# Fitting a minibinder to an HxlR family regulator

The binder covers a surface of an HxlR family transcriptional regulator from the Terrabacteria group, formed by helices, two strands and the loop joining those strands.

Target: MSKIIGSTPALALLPPEAFQQGCPTRAILEEVTNRWSPLILAALLGEPLRFSALNTKVQGISQKMLSQNLKVLVRSGLVERSVASTIPPQVTYTLTASGTELATMMCGLIHWMGGRTEQFRAAHERYDADSNQFDLGSGHSAQEGAMA

Starting 93-residue minibinder: GDDEEEEEGDEEAEEFDEEIAEEYVEPYREELGLSRREQRRARRIMRRYIARGDMAVFDNWDDDPEALLAFMADFMDERHFRRAERELRRRFR

Computed backbone of the complex, before any changes:
Amino acid sequence: MSKIIGSTPALALLPPEAFQQGCPTRAILEEVTNRWSPLILAALLGEPLRFSALNTKVQGISQKMLSQNLKVLVRSGLVERSVASTIPPQVTYTLTASGTELATMMCGLIHWMGGRTEQFRAAHERYDADSNQFDLGSGHSAQEGAMA
Amino acid sequence: GDDEEEEEGDEEAEEFDEEIAEEYVEPYREELGLSRREQRRARRIMRRYIARGDMAVFDNWDDDPEALLAFMADFMDERHFRRAERELRRRFR
Repeated sequence: MSKIIGSTPALALLPPEAFQQGCPTRAILEEVTNRWSPLILAALLGEPLRFSALNTKVQGISQKMLSQNLKVLVRSGLVERSVASTIPPQVTYTLTASGTELATMMCGLIHWMGGRTEQFRAAHERYDADSNQFDLGSGHSAQEGAMA
Repeated sequence: GDDEEEEEGDEEAEEFDEEIAEEYVEPYREELGLSRREQRRARRIMRRYIARGDMAVFDNWDDDPEALLAFMADFMDERHFRRAERELRRRFR
């Protein structure tokens, strides 16, 4: 018998408790897959950046949210703060080795999405058109045949 | 349900903010010879910016000498500030 229908090499890479509450891997996942962290990490992959440059590059993030995310990423060892001894001091954010590895994977994920934006747009249009058809066509005779 | 002040008591976040504040103060202490009183005031002011997440202000001082000097006036003793002010204005031409 084959080693089971649905055996997936990618699933074998997961820690055994990946789907359980309290798994340490899930805590890391939550820190780095929030709305902003993938973009912050990707932005730093190109070069070290000042706070204001990073805030400009990741459009739409507030300064408070950027500061909070950077604190988490620094605490997690993914980003490093460097302070130049000048007046005024100049602070730069840089990926650590672990941060670079993760940022590279995040760029791959974003790249996968970017290659499919038209596909997603078309899917949304199709869904929205079907929903409008239900709203407008409550009396349509073909409704049951279409609902499979 | 929108009471977010309960998270302001996070001891780890406050310790991290204090560490960052100290890193920002150290260059002023070294280059200007800040007194212990001046250092305490500077740390207090820095912590306030950091706690608010207003970190872009630090980058703006690179190209805005009036804002930098206003910030320095808040923690430096008056005579010390006047000396530093004169030197820094020569640099920002």

The structures and changes in binding described here are predicted, not measured. Each trial makes substitutions in the parent, the best binder so far.

## Trial 1: F16Q and A56Q

Problem: Would the F16Q/A56Q variant bind less well than the parent?

Solution: No, it is predicted to bind better. In helix 1, F16 lies against the target's K71, whereas Q16 hydrogen-bonds to its R75. In helix 3, Q56 keeps alanine's contacts with target F51 and Q63. Glutamine may suit the charged patch better than phenylalanine, though neither substitution is tested alone. Both carry forward.

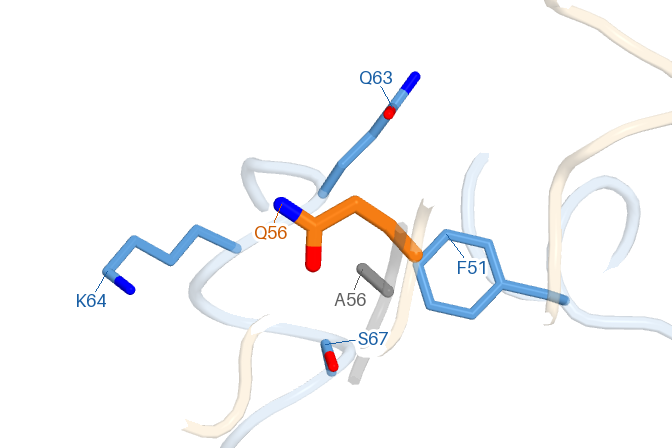
A56Q near target F51, Q63, K64 and S67, with the old side chain gray, the new one orange and target residues blue. The close-ups each come from a single predicted structure, whose polar contacts are dashed; the text counts only contacts that most of the models share.

## Trial 2: P27D and N60H

Problem: If P27D and N60H were the only differences from the parent, would binding remain the same?

Solution: No, predicted binding falls sharply. The parent's P27, in helix 1, rests on target loop residues S85 and P89, and its N60 touches target F51. The variant has no reliable placement. Charge may be unwelcome against the loop, but histidine could also be responsible.

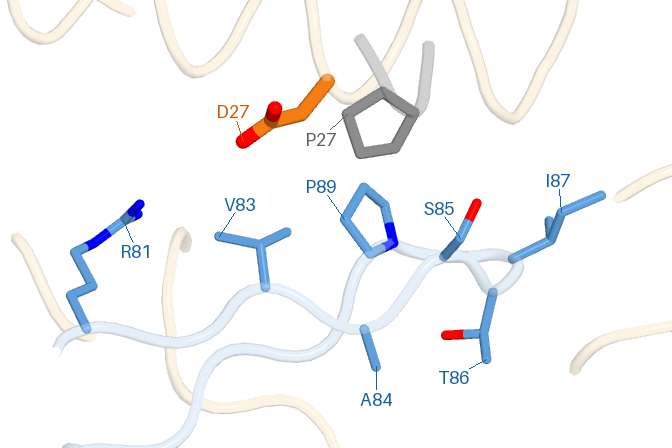
P27D beside target S85, T86, I87 and P89.

## Trial 3: P27R and W61L

Problem: Could P27R with W61L weaken the interaction?

Solution: Yes, severe weakening is predicted, with no dependable pose. Besides replacing the proline, this removes helix 3's W61, which packs against target P88 and hydrogen-bonds to the backbone of P89. Leucine's smaller side chain cannot donate such a bond, though the two effects cannot be separated.

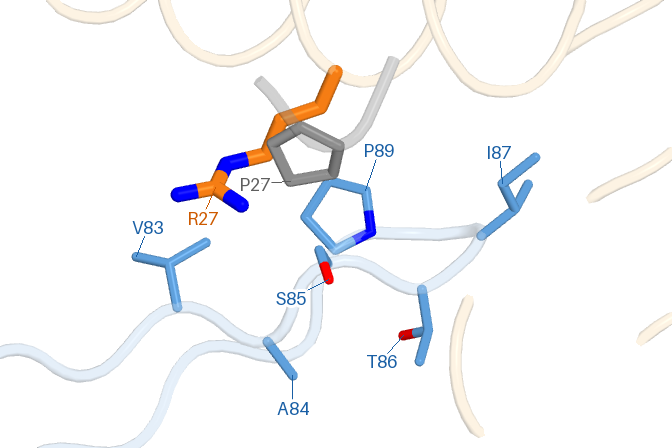
P27R near target S85, T86, I87 and P89.

## Trial 4: I20L and D62N

Problem: Would I20L with D62N be a gain or a loss for binding?

Solution: Neither, by prediction, so the parent stays. L20 packs against target R81, which I20 only grazes. N62 gives up aspartate's salt bridge to target R50 but contacts P88, Q90 and the P89 backbone. The binder's D63 takes over the bridge, perhaps compensating, while its I50 and L88 lose contacts.

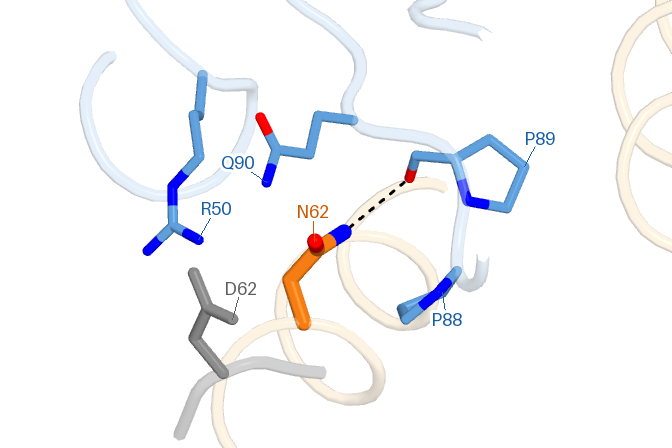
D62N among target R50, P88, P89 and Q90.

## Trial 5: Y24M

Problem: Does Y24M make the association less stable?

Solution: No, the modelled association becomes more stable. Y24, in helix 1, hydrogen-bonds to target R81 and touches V91. Methionine forgoes that bond and nestles against target V83, P89 and V91. A flexible nonpolar side chain seems to fit this hydrophobic patch better. M24 joins the parent.

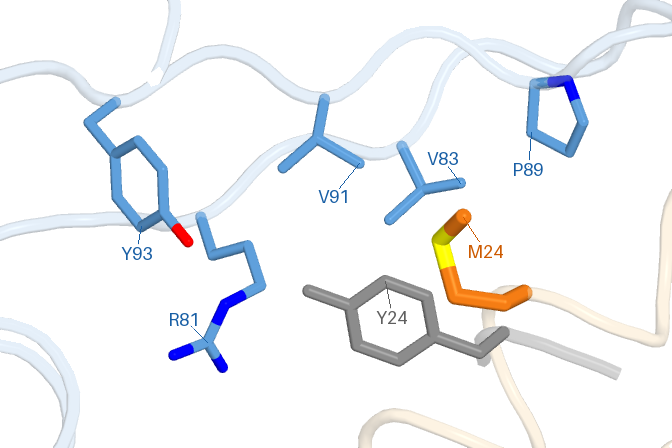
Y24M beside target R81, V83, P89 and V91.

## Trial 6: F58Q

Problem: Would the F58Q variant bind less well than the parent?

Solution: Yes, it is predicted to bind far less well. F58, in helix 3, only brushes target R50 and P89, while Q58 packs against V91. These contacts do not explain the drop; the ring may support the binder's own fold.

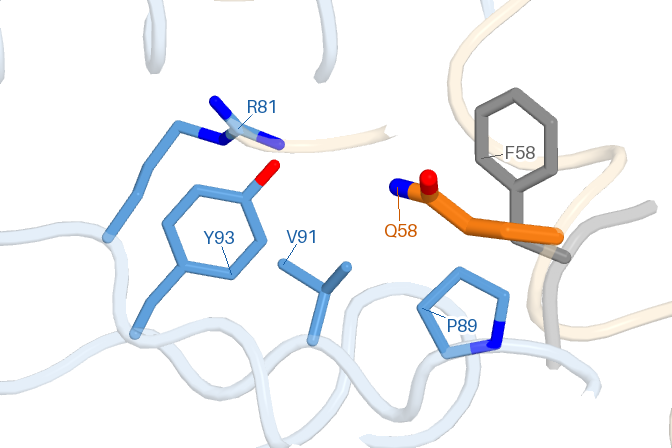
F58Q near target R81, P89, V91 and Y93.

## Trial 7: E23G

Problem: With E23G as the only difference, would binding remain the same?

Solution: No, computed binding decreases steeply. E23 lightly touches target R81 and V83. Glycine makes no lasting contact, and the binder's I20 loses touch with target K71. Glycine may loosen helix 1, besides removing a negative charge near an arginine.

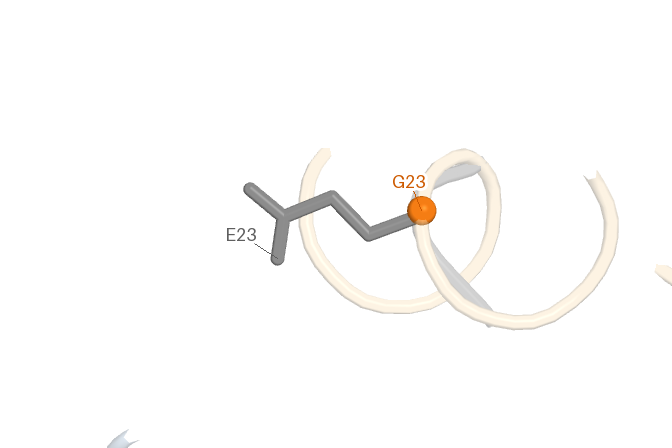
E23G, with no target residue close enough to be drawn.

## Trial 8: D59L

Problem: Could D59L weaken the interaction?

Solution: Yes, it is predicted to weaken it greatly. D59, in helix 3, forms a salt bridge with target R50 and hydrogen-bonds to S52 and the backbone of F51 and S52. Leucine's side chain can make none of these bonds, which probably explains why no convincing pose emerges.

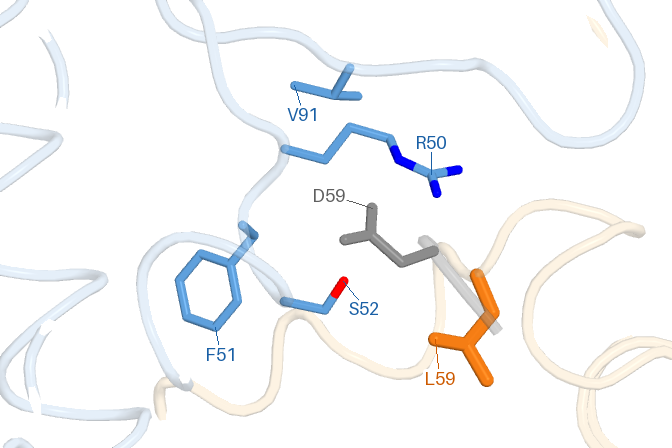
D59L facing target R50, F51 and S52.

## Trial 9: Y28R and E31M

Problem: Would Y28R with E31M be a gain or a loss?

Solution: A large predicted loss, leaving the binder's placement uncertain. In helix 1, Y28 covers target I87 and P89, and E31 also leans on I87. Arginine may be a poor cover for this nonpolar loop, although methionine's share is unknown.

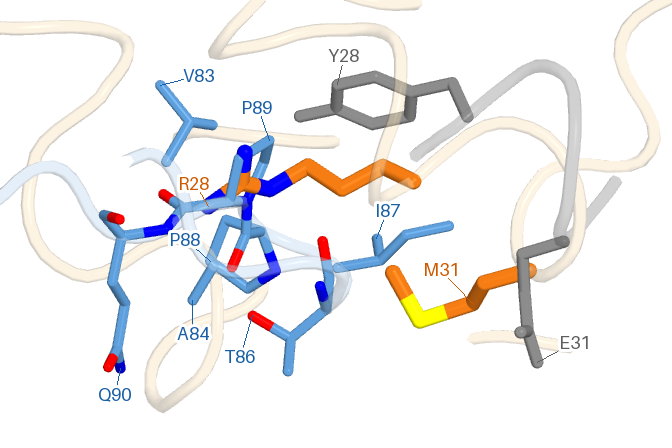
Y28R and E31M around target I87, P88 and P89.

## Trial 10: E12Q and Y28V

Problem: Do E12Q and Y28V make the association less stable?

Solution: Yes, it is predicted to become less stable. Neutral Q12 loses glutamate's salt bridge to target R75 and scarcely reaches it. V28 still touches target I87 and P89, but the binder's L32 loses contact with I87. The missing charge, the smaller side chain or both could matter.

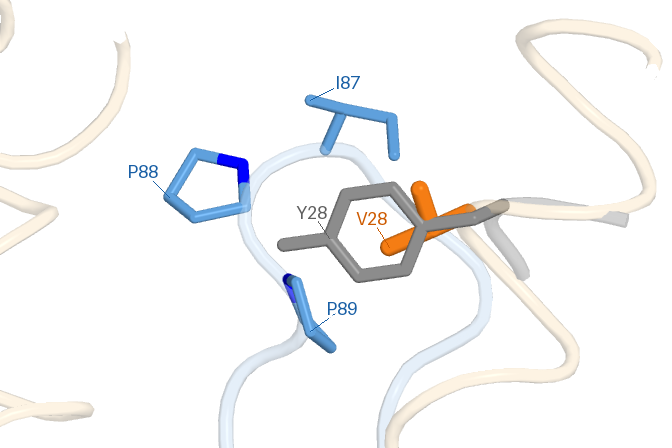
Y28V against target I87, P88 and P89.

## Trial 11: R52N and F58D

Problem: Would the R52N/F58D variant bind less well than the parent?

Solution: Yes, far less well in the prediction, with no trustworthy pose. The binder's R52, in helix 2, only skims target K64, and F58 also makes little contact. As with F58Q, a polar replacement may disturb the fold, though R52N could contribute.

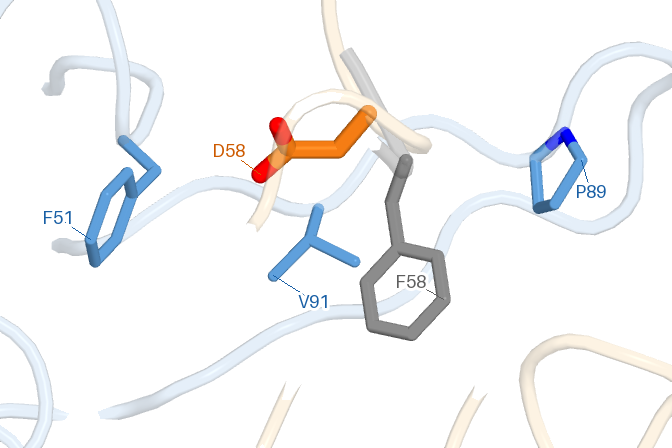
F58D near target F51, P89 and V91.

## Trial 12: D59I

Problem: If D59I were the only difference, would binding remain the same?

Solution: No, predicted binding drops heavily, and the pose is unresolved. Like leucine, isoleucine cannot reproduce aspartate's bonds to target R50, F51 and S52. Polarity therefore seems to matter more here than the shape of a hydrocarbon.

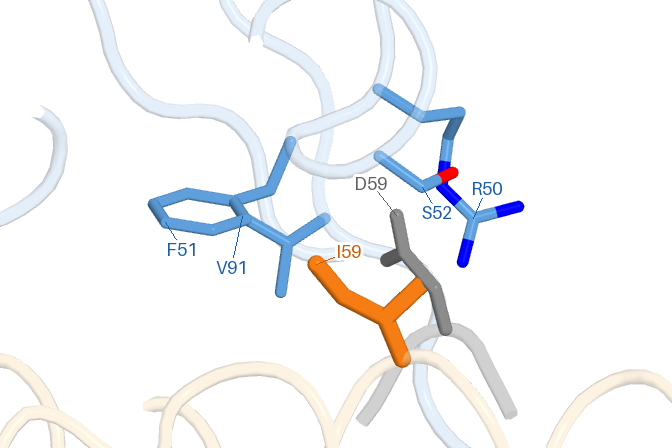
D59I next to target R50, F51 and S52.

## Trial 13: E23K and Y28R

Problem: Could E23K with Y28R weaken the interaction?

Solution: Yes, a major weakening is expected, without a credible pose. Lysine could repel target R81, while arginine again replaces the ring covering target I87 and P89. Either might account for the decline.

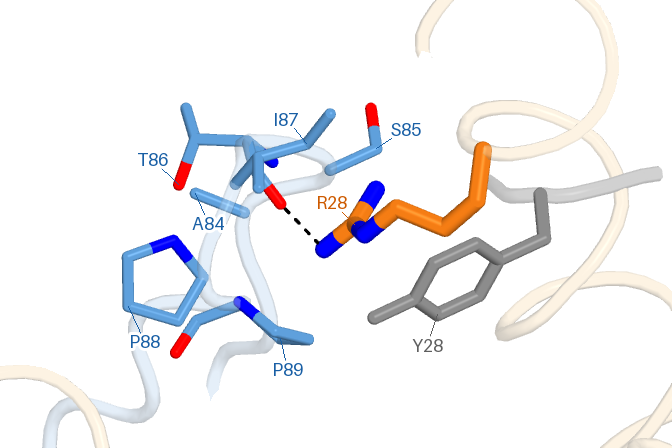
Y28R by target T86, I87, P88 and P89.

## Trial 14: I20L and Y28F

Problem: Would I20L with Y28F be a gain or a loss?

Solution: A predicted gain. L20 keeps isoleucine's contact with target R81 but leaves K71. F28 covers target I87 and P89 without tyrosine's hydroxyl, which may suit that nonpolar surface. The binder's P27 shifts from target P89 to T86, its W61 gains packing on P89, and its D62 hydrogen-bonds to Q90, while its I50 and Q56 each lose a contact. Neither substitution is isolated, and both carry forward.

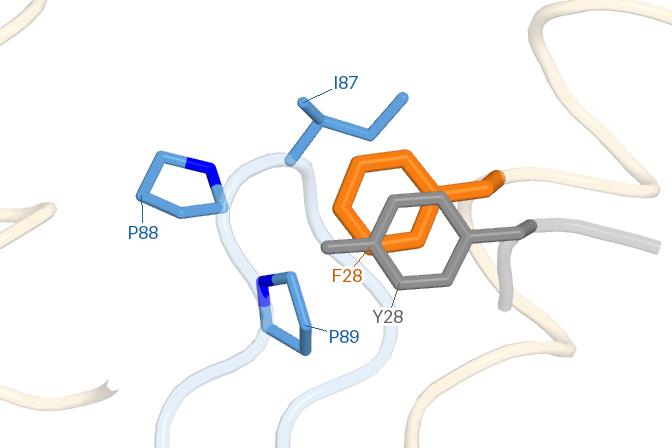
Y28F against target I87, P88 and P89.

## Trial 15: L20Q and L68Q

Problem: Do L20Q and L68Q make the association less stable?

Solution: Yes, much less stable by prediction, with no clear placement. L20 rests against target R81, and L68, in helix 4, against target P88. Two glutamines may undermine this packing or the binder's fold.

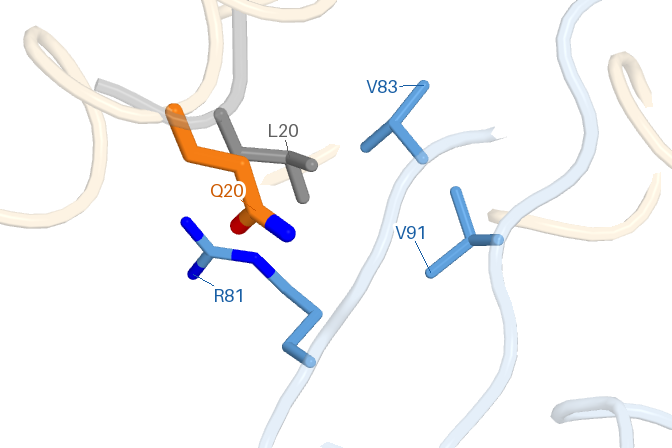
L20Q near target R81, V83 and V91.

## Trial 16: D59Q

Problem: Would the D59Q variant bind less well than the parent?

Solution: Yes, it is predicted to bind less well. Glutamine retains hydrogen bonds to target S52 but loses the R50 salt bridge and the bond to F51's backbone. The binder's Q56 also leaves S52. Keeping part of the network may explain why the loss is milder than with leucine or isoleucine.

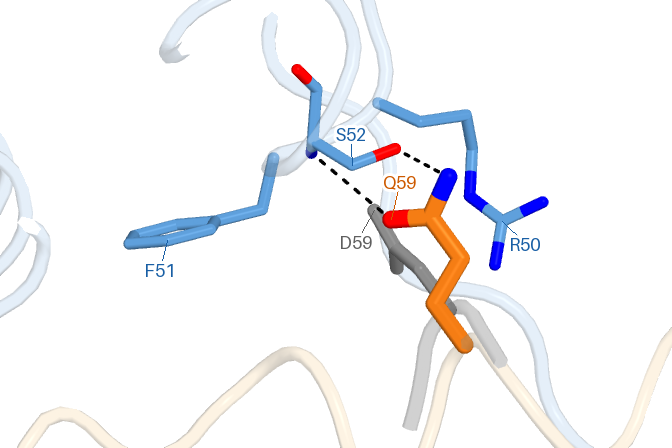
D59Q beside target R50, F51 and S52.

## What the target wants

The best design comes from trial 14 and carries F16Q, I20L, Y24M, Y28F and A56Q. It is predicted to bind far better than the start, with a confidently modelled interface.

Final design: GDDEEEEEGDEEAEEQDEELAEEMVEPFREELGLSRREQRRARRIMRRYIARGDMQVFDNWDDDPEALLAFMADFMDERHFRRAERELRRRFR

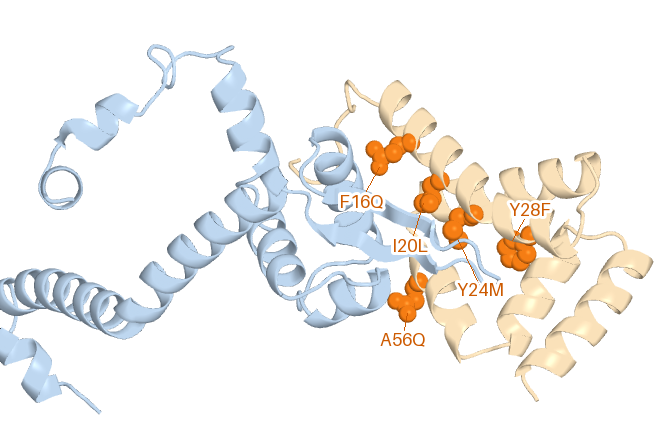
The final complex, with the target pale blue, the binder pale orange and side chains that differ from the start as orange spheres.

The predictions favor aspartate at binder position 59, where both charge and hydrogen bonding appear to serve the target's R50, F51 and S52. They also favor nonpolar cover for the target's strands and loop: methionine at 24 against V83, P89 and V91 and, on evidence from paired substitutions, proline at 27, phenylalanine at 28, tryptophan at 61 and leucines at 20 and 68.

Around this core, the favored design places its acidic E12, D17, E23 and D62 by the target's R75, K71, R81 and R50, respectively, with polar Q16 near K71. The predictions argue against hydrophobic replacements at 59, glycine at 23, polar replacements for F58 and, less certainly, charged residues at 27 or 28.